The target is a methyltransferase family protein from Actinomycetes.

Target sequence: MSDTETTTTSTTDETAGPRTTRIDGSADDYLFEAELYDLLWADLNTLDLPFILTKTEEFGGPLLELACGTGRVLLPCAERVERAVGVDRSPSMLAQARATADAAGVPEDKVRLVEGDLRDFDLGERFPLIIAGGQPLFHMPTDEDWARTLDSVRRHLAPGGRFVAGVPVFQQEDFDKYDQRYLFVDEVRHPSTGQRVAIWDYSAFDFDVQSITRRRVTELLDEQGLVVQRRHDLRTNYYRFPDQIRGLFEKAGLRIEREYGGYDESPFDADSEYYIWVATPAD

Starting minibinder: MTYKEGMKETVKKLAKTMEIDNGVLLSEFEGKSIEELEEYVKSFKEMADEGIEELLEDIDDDDFTPKEFAKQLRNIDTLAVFYKAARKVLKEKQ

Folding the sequences together gives this model.
């Protein structure tokens, strides 16, 4: 899994939605076309979908997904509820989600897609379930961004409704292990050519602003192990400690009723790689 | 629904998405002959189907982990992307 040692605490450098798809297929270098690159990072995104499906079945819809991107989570979850709405900033991501929905025969009155900023949108309705796959809050640089986003969530929650989402968390050993280190991640095979593709990460933390910038290096190797092509990609995410997150929820008038440390529903504890919540409007 | 049931559902939904005509254009297929594309489509589908079957069985093992799930699913996702891309170009060449 691409996020096993380092990357379970590191994510993409964009919102989770946009990372999954950049489809232009016109690149001269087949190895580094946007779609293949996104698949090399897909492990993070595939960990949350089984969990979110269980919560969708438990809580029911209509549901709202924040930062729905191309519909990776939205569309599977929509099959389990009478109606779903997705909000995303990116018109190109929403267009792709619509195309996928149309190809699958999913009409607009079943899945509605809305262009919007998570920090300030108004759909004019409330939902018993709001979800956020792909950890979009990990991309929010400031407490003000969190506060605005959580205010949007609260305004769209029905009485007794639930907000289900999560972010990576970092432990001291993660800082010691990864900060300013160049580490091997994995080696995979190109599906068409059989060539070996080596993946490395260089991570740097800024403890003042609580950011992590990751440089991912993807190398195509020949039969002799020589690097014949190399791509560098940068992204920055913003981490928070669980007590900071709990405080932001409290200020937003949201109560966290469940905490998990992993998408397998393991309890949250000091060794957890994720902080995952089920939250509801405070009384 | 349990997390293991959610994993199985995720795999089944991936299998369903392979049948959707939303493949992307990958430059490596544009110049291939119809015969080459037919072979790619068959090969990628067979490998993806085999991976799906194996993953559904492995999920039931007591020592199967979410980390192993994500790794196997990533491999299948990659094959699914290549399958749909090759199929898209093949259909265009008819």
């Amino acid at each position: 899994m691409s996020d096993t040692e380092t990357t379970t605490t590191s994510t993409t450098d964009e919102t989770a939605g946009p990372r999954t798809t950049r489809i232009d297929g016109s690149a001269d270098d087949y190895l580094f076309e946007a779609e293949l690159y996104d698949l090399l990072w897909a492990d993070l995104n595939t960990l949350d979908l089984p969990f979110i499906l269980t919560k969708t079945e438990e809580f029911g819809g209509p549901l709202l997904e924040l930062a729905c991107g191309t519909g990776r989570v939205l569309l599977p979850c929509a099959e389990r509820v009478e109606r779903a709405v997705g909000v995303d900033r990116s018109p190109s991501m929403l267009a792709q989600a619509r195309a996928t929905a149309d190809a699958a025969g999913v009409p607009e009155d079943k899945v509605r897609l809305v262009e919007g900023d998570l920090r300030d949108f108004d759909l004019g309705e409330r939902f018993p379930l709001i979800i956020a796959g792909g950890q979009p809050l990990f991309h929010m640089p400031t407490d003000e961004d969190w506060a605005r986003t959580l205010d949007s969530v609260r305004r769209h929650l029905a009485p007794g409704g639930r907000f289900v989402a999560g972010v990576p968390v970092f432990q001291q050993e993660d800082f010691d292990k990864y900060d300013q280190r160049y580490l091997f991640v994995d080696e995979v095979r190109h599906p068409s050519t059989g060539q070996r593709v080596a993946i490395w990460d260089y991570s740097a933390f800024d403890f003042d602003v609580q950011s992590i910038t990751r440089r991912r290096v993807t190398e195509l190797l020949d039969e002799q192990g020589l690097v014949v092509q190399r791509r560098h990609d940068l992204r920055t995410n913003y981490y928070r400690f669980p007590d900071q997150i709990r405080g932001l929820f409290e200020k937003a008038g949201l109560r966290i009723e469940r905490e998990y440390g992993g998408y397998d529903e393991s309890p949250f504890d000091a060794d957890s790689e994720y902080y995952i919540w089920v939250a509801t409007p405070a009384d | 629904m349990t997390y293991k049931e959610g994993m199985k559902e995720t795999v089944k939904k991936l299998a369903k998405t392979m049948e959707i005509d939303n493949g992307v254009l990958l430059s490596e297929f544009e110049g291939k002959s119809i015969e080459e594309l037919e072979e790619y489509v068959k090969s990628f589908k067979e490998m993806a189907d085999e991976g799906i079957e194996e993953l559904l069985e492995d999920i039931d093992d007591d020592d199967f982990t979410p980390k192993e799930f994500a790794k196997q699913l990533r491999n299948i996702d990659t094959l699914a992307v290549f399958y749909k891309a090759a199929r898209k170009v093949l259909k265009e060449k008819q």

All structures and binding effects described here are computed estimates, and none has been checked by experiment.

Round 1 makes L73Y in the binder's third helix, where the leucine rests against target T46. The variant is predicted to bind far more tightly and becomes the baseline. The tyrosine lies against target L47 instead, while binder F69 also reaches L47 and binder K67 meets target N45. Some contacts go, including the hydrogen bond from binder Y3 to the L47 backbone. The longer aromatic side chain probably seats the helix better along this target loop.

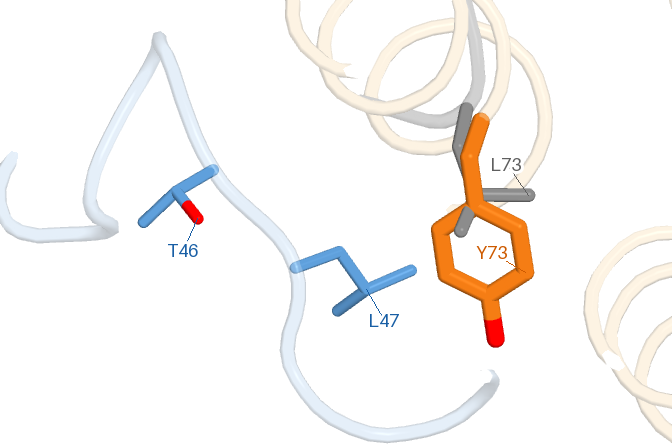
L73Y beside target T46 and L47, with the old side chain in gray, the new one in orange and target residues in blue. Each close-up shows one of several predicted models, with close polar atoms joined by dashes; the text follows the consensus of the predictions, so the two can differ.

Round 2 tries I20L, at a binder loop position that touches target A103 and A104. This is expected to enhance affinity, so it is carried forward. Leucine touches the same alanines, and the contacts alone don't explain the gain. Moving the branch point away from the backbone may let it fit more comfortably against the target helix.

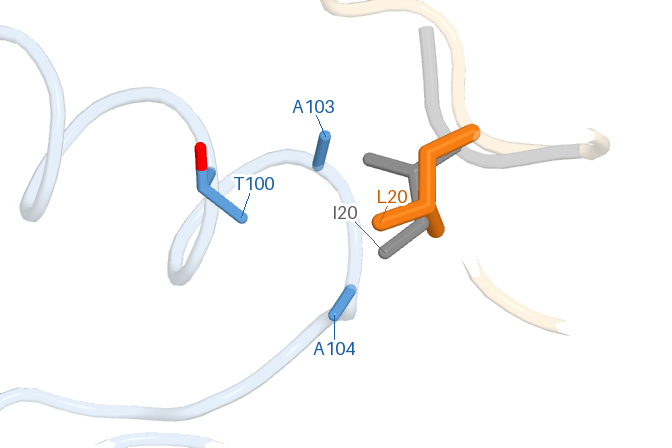
I20L with target T100, A103 and A104.

In round 3, F82Y adds a hydroxyl to a ring in the third helix that sits among target L36, H190, P191 and S192. Predicted affinity is about the same, and the baseline keeps F82. Tyrosine has the same partners, although binder T78 loses touch with target L39. The hydroxyl seems to be tolerated without adding anything useful.

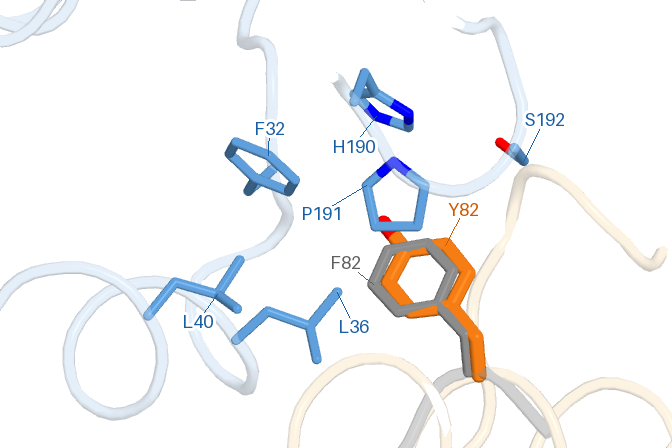
F82Y among target L36, H190, P191 and S192.

Round 4 is K71R, also in the third helix, replacing a lysine that forms a salt bridge with target D186. The swap is expected neither to help nor to hurt, and K71 stays. Arginine preserves the bridge and adds a contact with target L44, which suggests that either positive side chain can serve here.

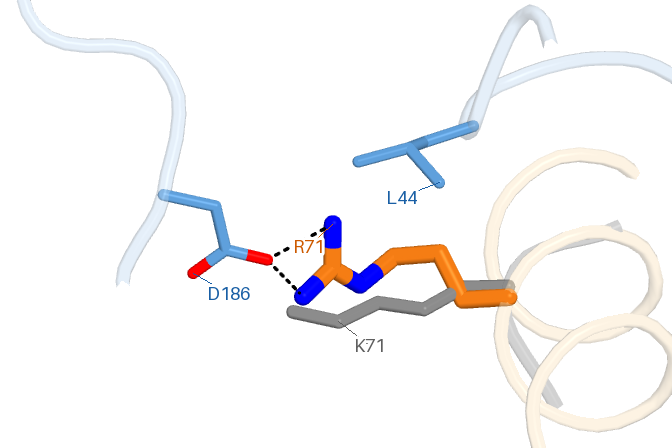
K71R next to target L44 and D186.

Round 5 removes the hydroxyl from the binder tyrosine lying against target L47, giving Y73F. The result is expected to be a weaker binder and is dropped. Phenylalanine has no lasting contact with the target. Binder K71 also loses its salt bridge to target D186, while binder K67 gains one with target E273. An aromatic ring alone is apparently insufficient: the hydroxyl may supply reach or favor a useful orientation, though no hydrogen bond from it to the target is seen.

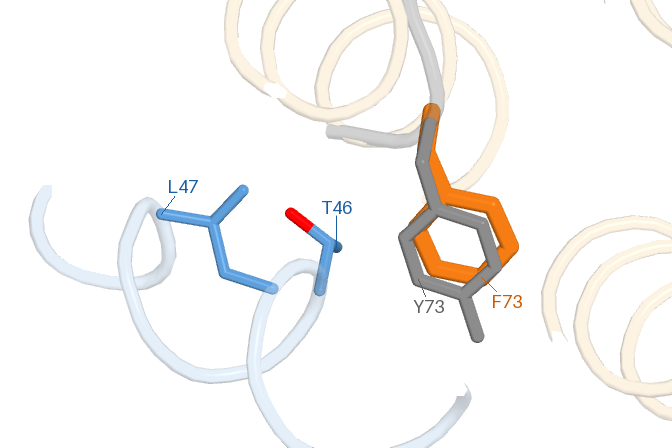
Y73F beside target T46 and L47.

Round 6 introduces two tryptophans, E28W/F44W. In the baseline, loop residue E28 touches target Y30 and hydrogen-bonds to target S192, and F44 in the second helix lies against target P191 and S192. Together the mutations are expected to reduce affinity, and neither is kept. W28 touches target A27 and Y30 and hydrogen-bonds to the A27 backbone, but the bond to S192 is gone, and W44 no longer meets P191. The extra bulk may disturb the fit around that target loop, with either mutation possibly responsible.

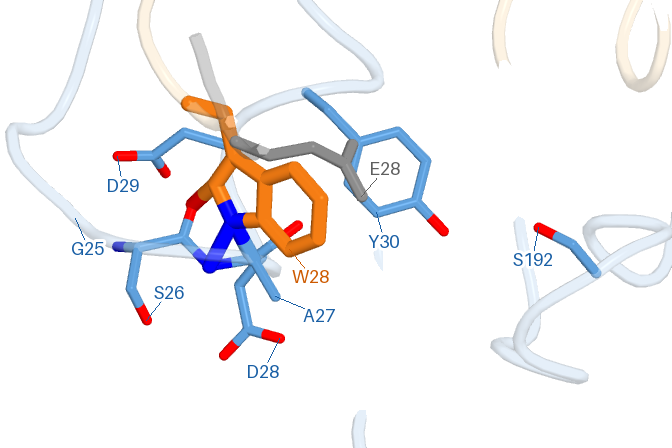
E28W with target A27, Y30 and S192.

Round 7 makes G6F in the first helix, where the glycine only grazes target P50, L53 and T54. This variant is predicted to bind far more weakly, so G6 remains. No reliable bound arrangement emerges, leaving no new contacts to interpret. A likely explanation is that the binder and target helices approach too closely here to admit a ring.

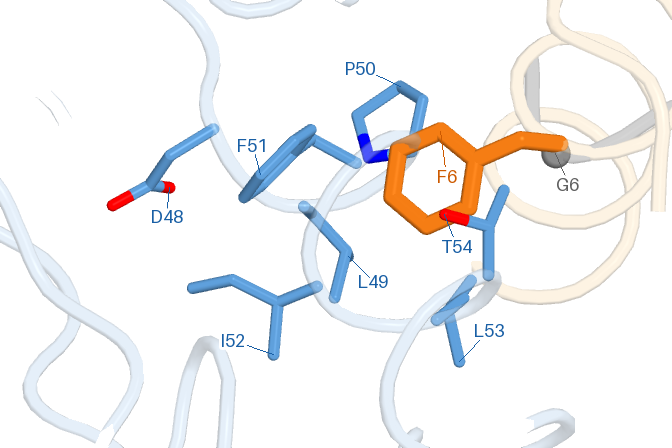
G6F superimposed on the baseline's pose, near target P50, L53 and T54.

Round 8 combines L25I/K71N. Binder loop residue L25 has only a glancing contact with target E33, while K71 pairs with target D186. The combination is expected to hurt a great deal and is set aside. I25 is as marginal at the interface as the leucine, and N71 has no consistent target partner. Losing the salt bridge is a plausible cause, in keeping with arginine being tolerated, but an effect of isoleucine on the loop can't be excluded.

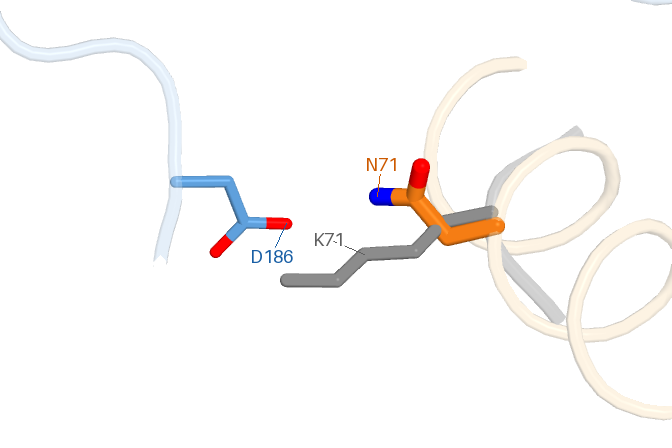
K71N opposite target D186.

Round 9 tests F82M, replacing the binder ring that contacts target L36, H190, P191 and S192. Little change in affinity is predicted, and the baseline stands. Methionine holds on to L36 and P191 but gives up H190 and S192. Taken with the tyrosine result, this suggests that covering the hydrophobic part of the patch matters more than having a ring.

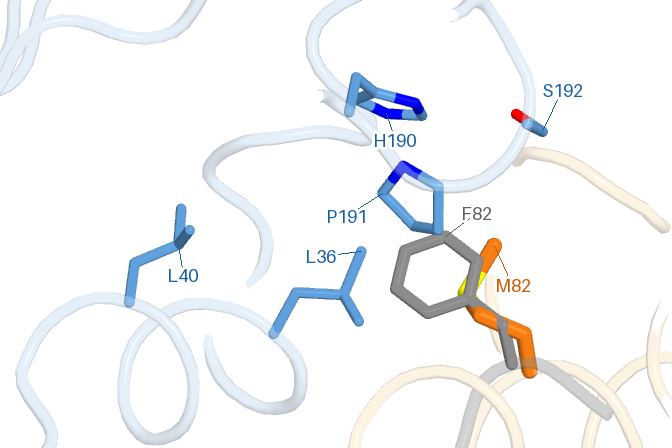
F82M among target L36, L40, H190, P191 and S192.

Round 10 changes neighbors in the third helix with D77W/T78E. D77 scarcely reaches target L39, and T78 sits against target L39 and P191. A large reduction in affinity is expected, and both mutations are discarded. The binder can't be placed on the target with any certainty, so the reason is conjecture. Glutamate may push a charge into a nonpolar patch, tryptophan may crowd the interface, or both.

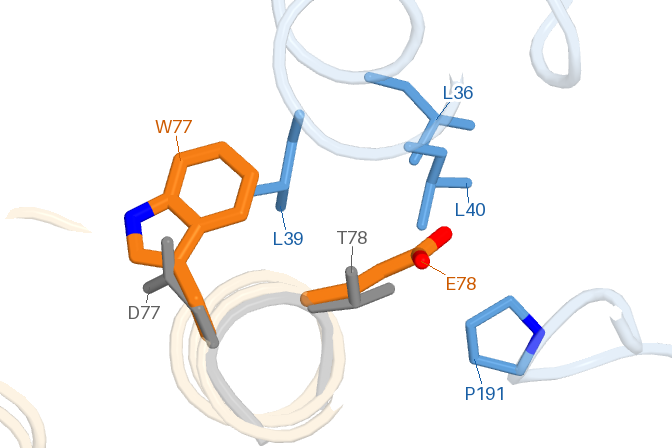
D77W/T78E overlaid on the baseline's pose, with target L36, L39, L40 and P191.

Round 11 makes K13Y/T78V. K13, in the first helix, touches target L53 and P76 and forms a salt bridge with target E79, while T78 contacts target L39 and P191. The pair is predicted to bind more tightly and joins the baseline. Y13 lies across target L75, P76 and E79, and binder K16 now supplies a salt bridge to E79. V78 keeps the threonine's partners with a methyl in place of the hydroxyl. Both mutations plausibly improve nonpolar packing, but their contributions can't be separated.

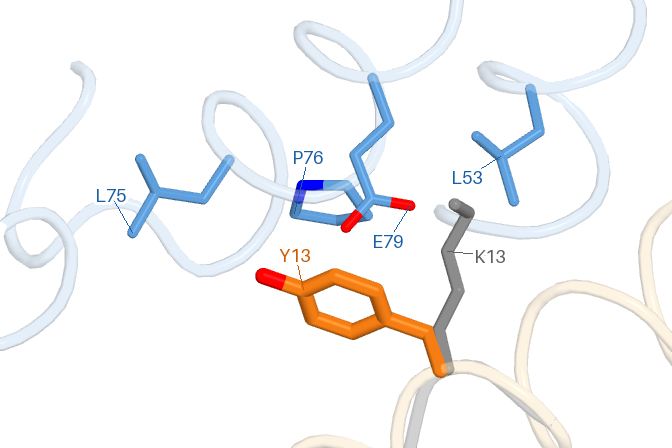
K13Y with target L53, L75, P76 and E79.

Round 12 tries N22K at a binder loop position that just brushes target T100 and A103. Affinity is expected to stay roughly level, so N22 is retained. Lysine settles against target A99 and T100, but such contacts from a flexible side chain may be worth little.

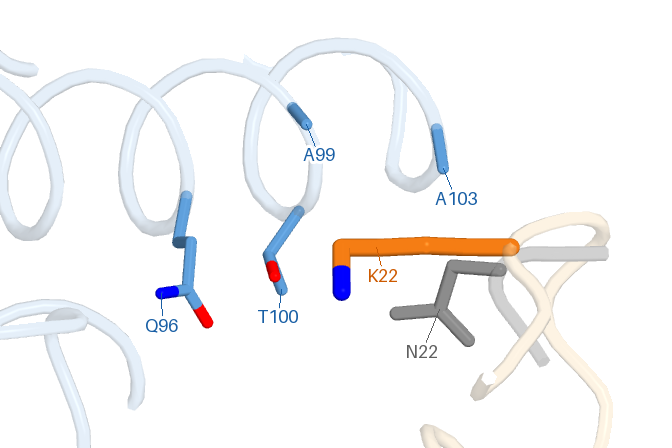
N22K near target Q96, A99, T100 and A103.

In round 13, V24Y enlarges a binder loop residue that leans on target E35. The variant is predicted to bind about as tightly as the baseline and isn't adopted. Tyrosine moves to target L36 and Q96, hydrogen-bonding to the latter. Meanwhile, binder F82 loses target L36 and binder R74 loses target L44, so the gains and losses may cancel.

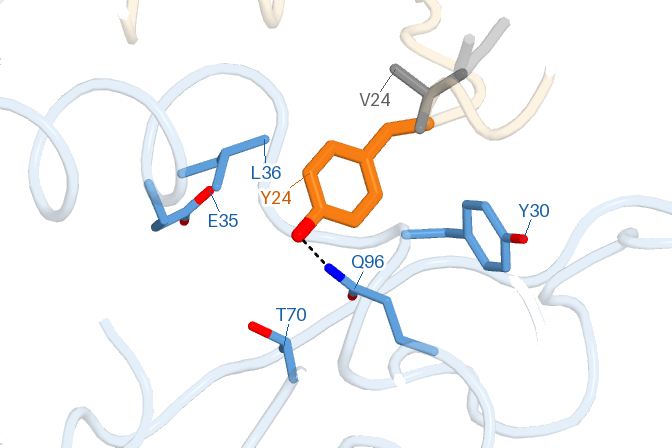
V24Y with target E35, L36 and Q96.

Round 14 is Y13K/N22Q, changing the binder tyrosine that covers target L75, P76 and E79 and the asparagine that skims target T100 and A103. This is expected to be a weaker binder, leaving the baseline unchanged. K13 recovers its contacts with target L53 and P76 and its salt bridge to E79, and Q22 hydrogen-bonds to T100. The result fits the idea that tyrosine's packing is worth more than lysine's charge, although the accompanying glutamine prevents a clean assignment.

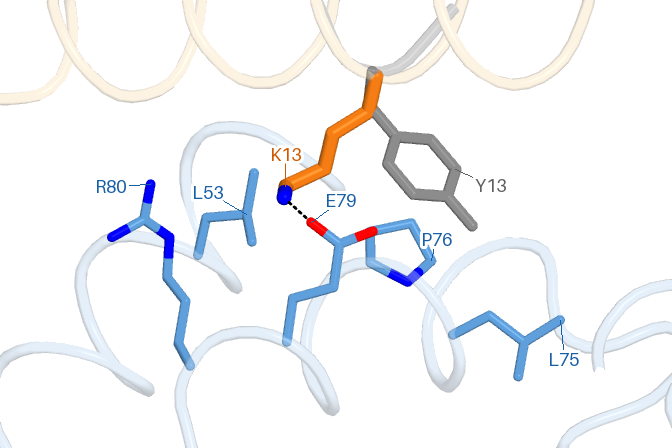
Y13K with target L53, L75, P76, E79 and R80.

The best design in the series carries K13Y/I20L/L73Y/T78V and is predicted to bind far more tightly than the start, with a confidently modeled interface.

Its sequence: MTYKEGMKETVKYLAKTMELDNGVLLSEFEGKSIEELEEYVKSFKEMADEGIEELLEDIDDDDFTPKEFAKQYRNIDVLAVFYKAARKVLKEKQ

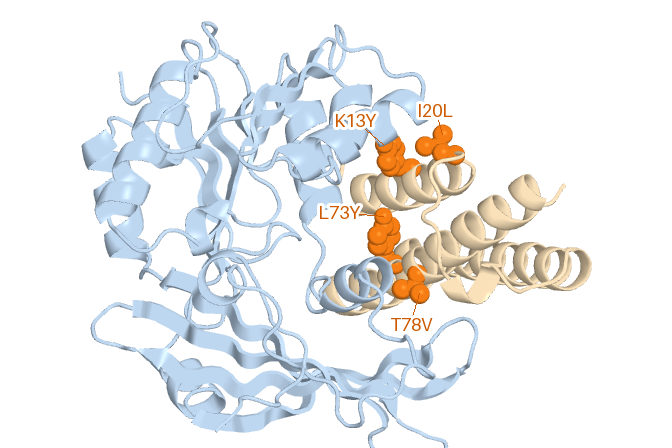
The whole final complex, with the target in pale blue, the binder in pale orange and side chains that differ from the start as orange spheres.

For this target, the predictions favor a binder whose third helix offers mostly nonpolar side chains, supported by positive charge. The clearest preference is tyrosine at binder position 73, against target L47, where both leucine and phenylalanine fare worse. Binder V78, V81 and F82 cover the patch around target L36, L39 and P191, and position 82 also accepts tyrosine or methionine. Binder K71 and R74 pair with target D186, with arginine serving about equally well at 71.

Elsewhere, the predictions favor leucine over isoleucine at binder position 20, near target A104. They also favor binder Y13 against target L75 and P76, at least alongside V78, with binder K16 pairing with target E79. Binder Y3, M7 and T10 gather around target P50 in the model, though they are never varied.

The predictions argue against a large ring at binder position 6. With less certainty, since these mutations come in pairs, they also disfavor losing the positive charge at 71, putting tryptophan at 77 with glutamate at 78, and placing tryptophans at 28 and 44. Extra contacts from binder loop positions 22 and 24 bring no predicted gain in affinity.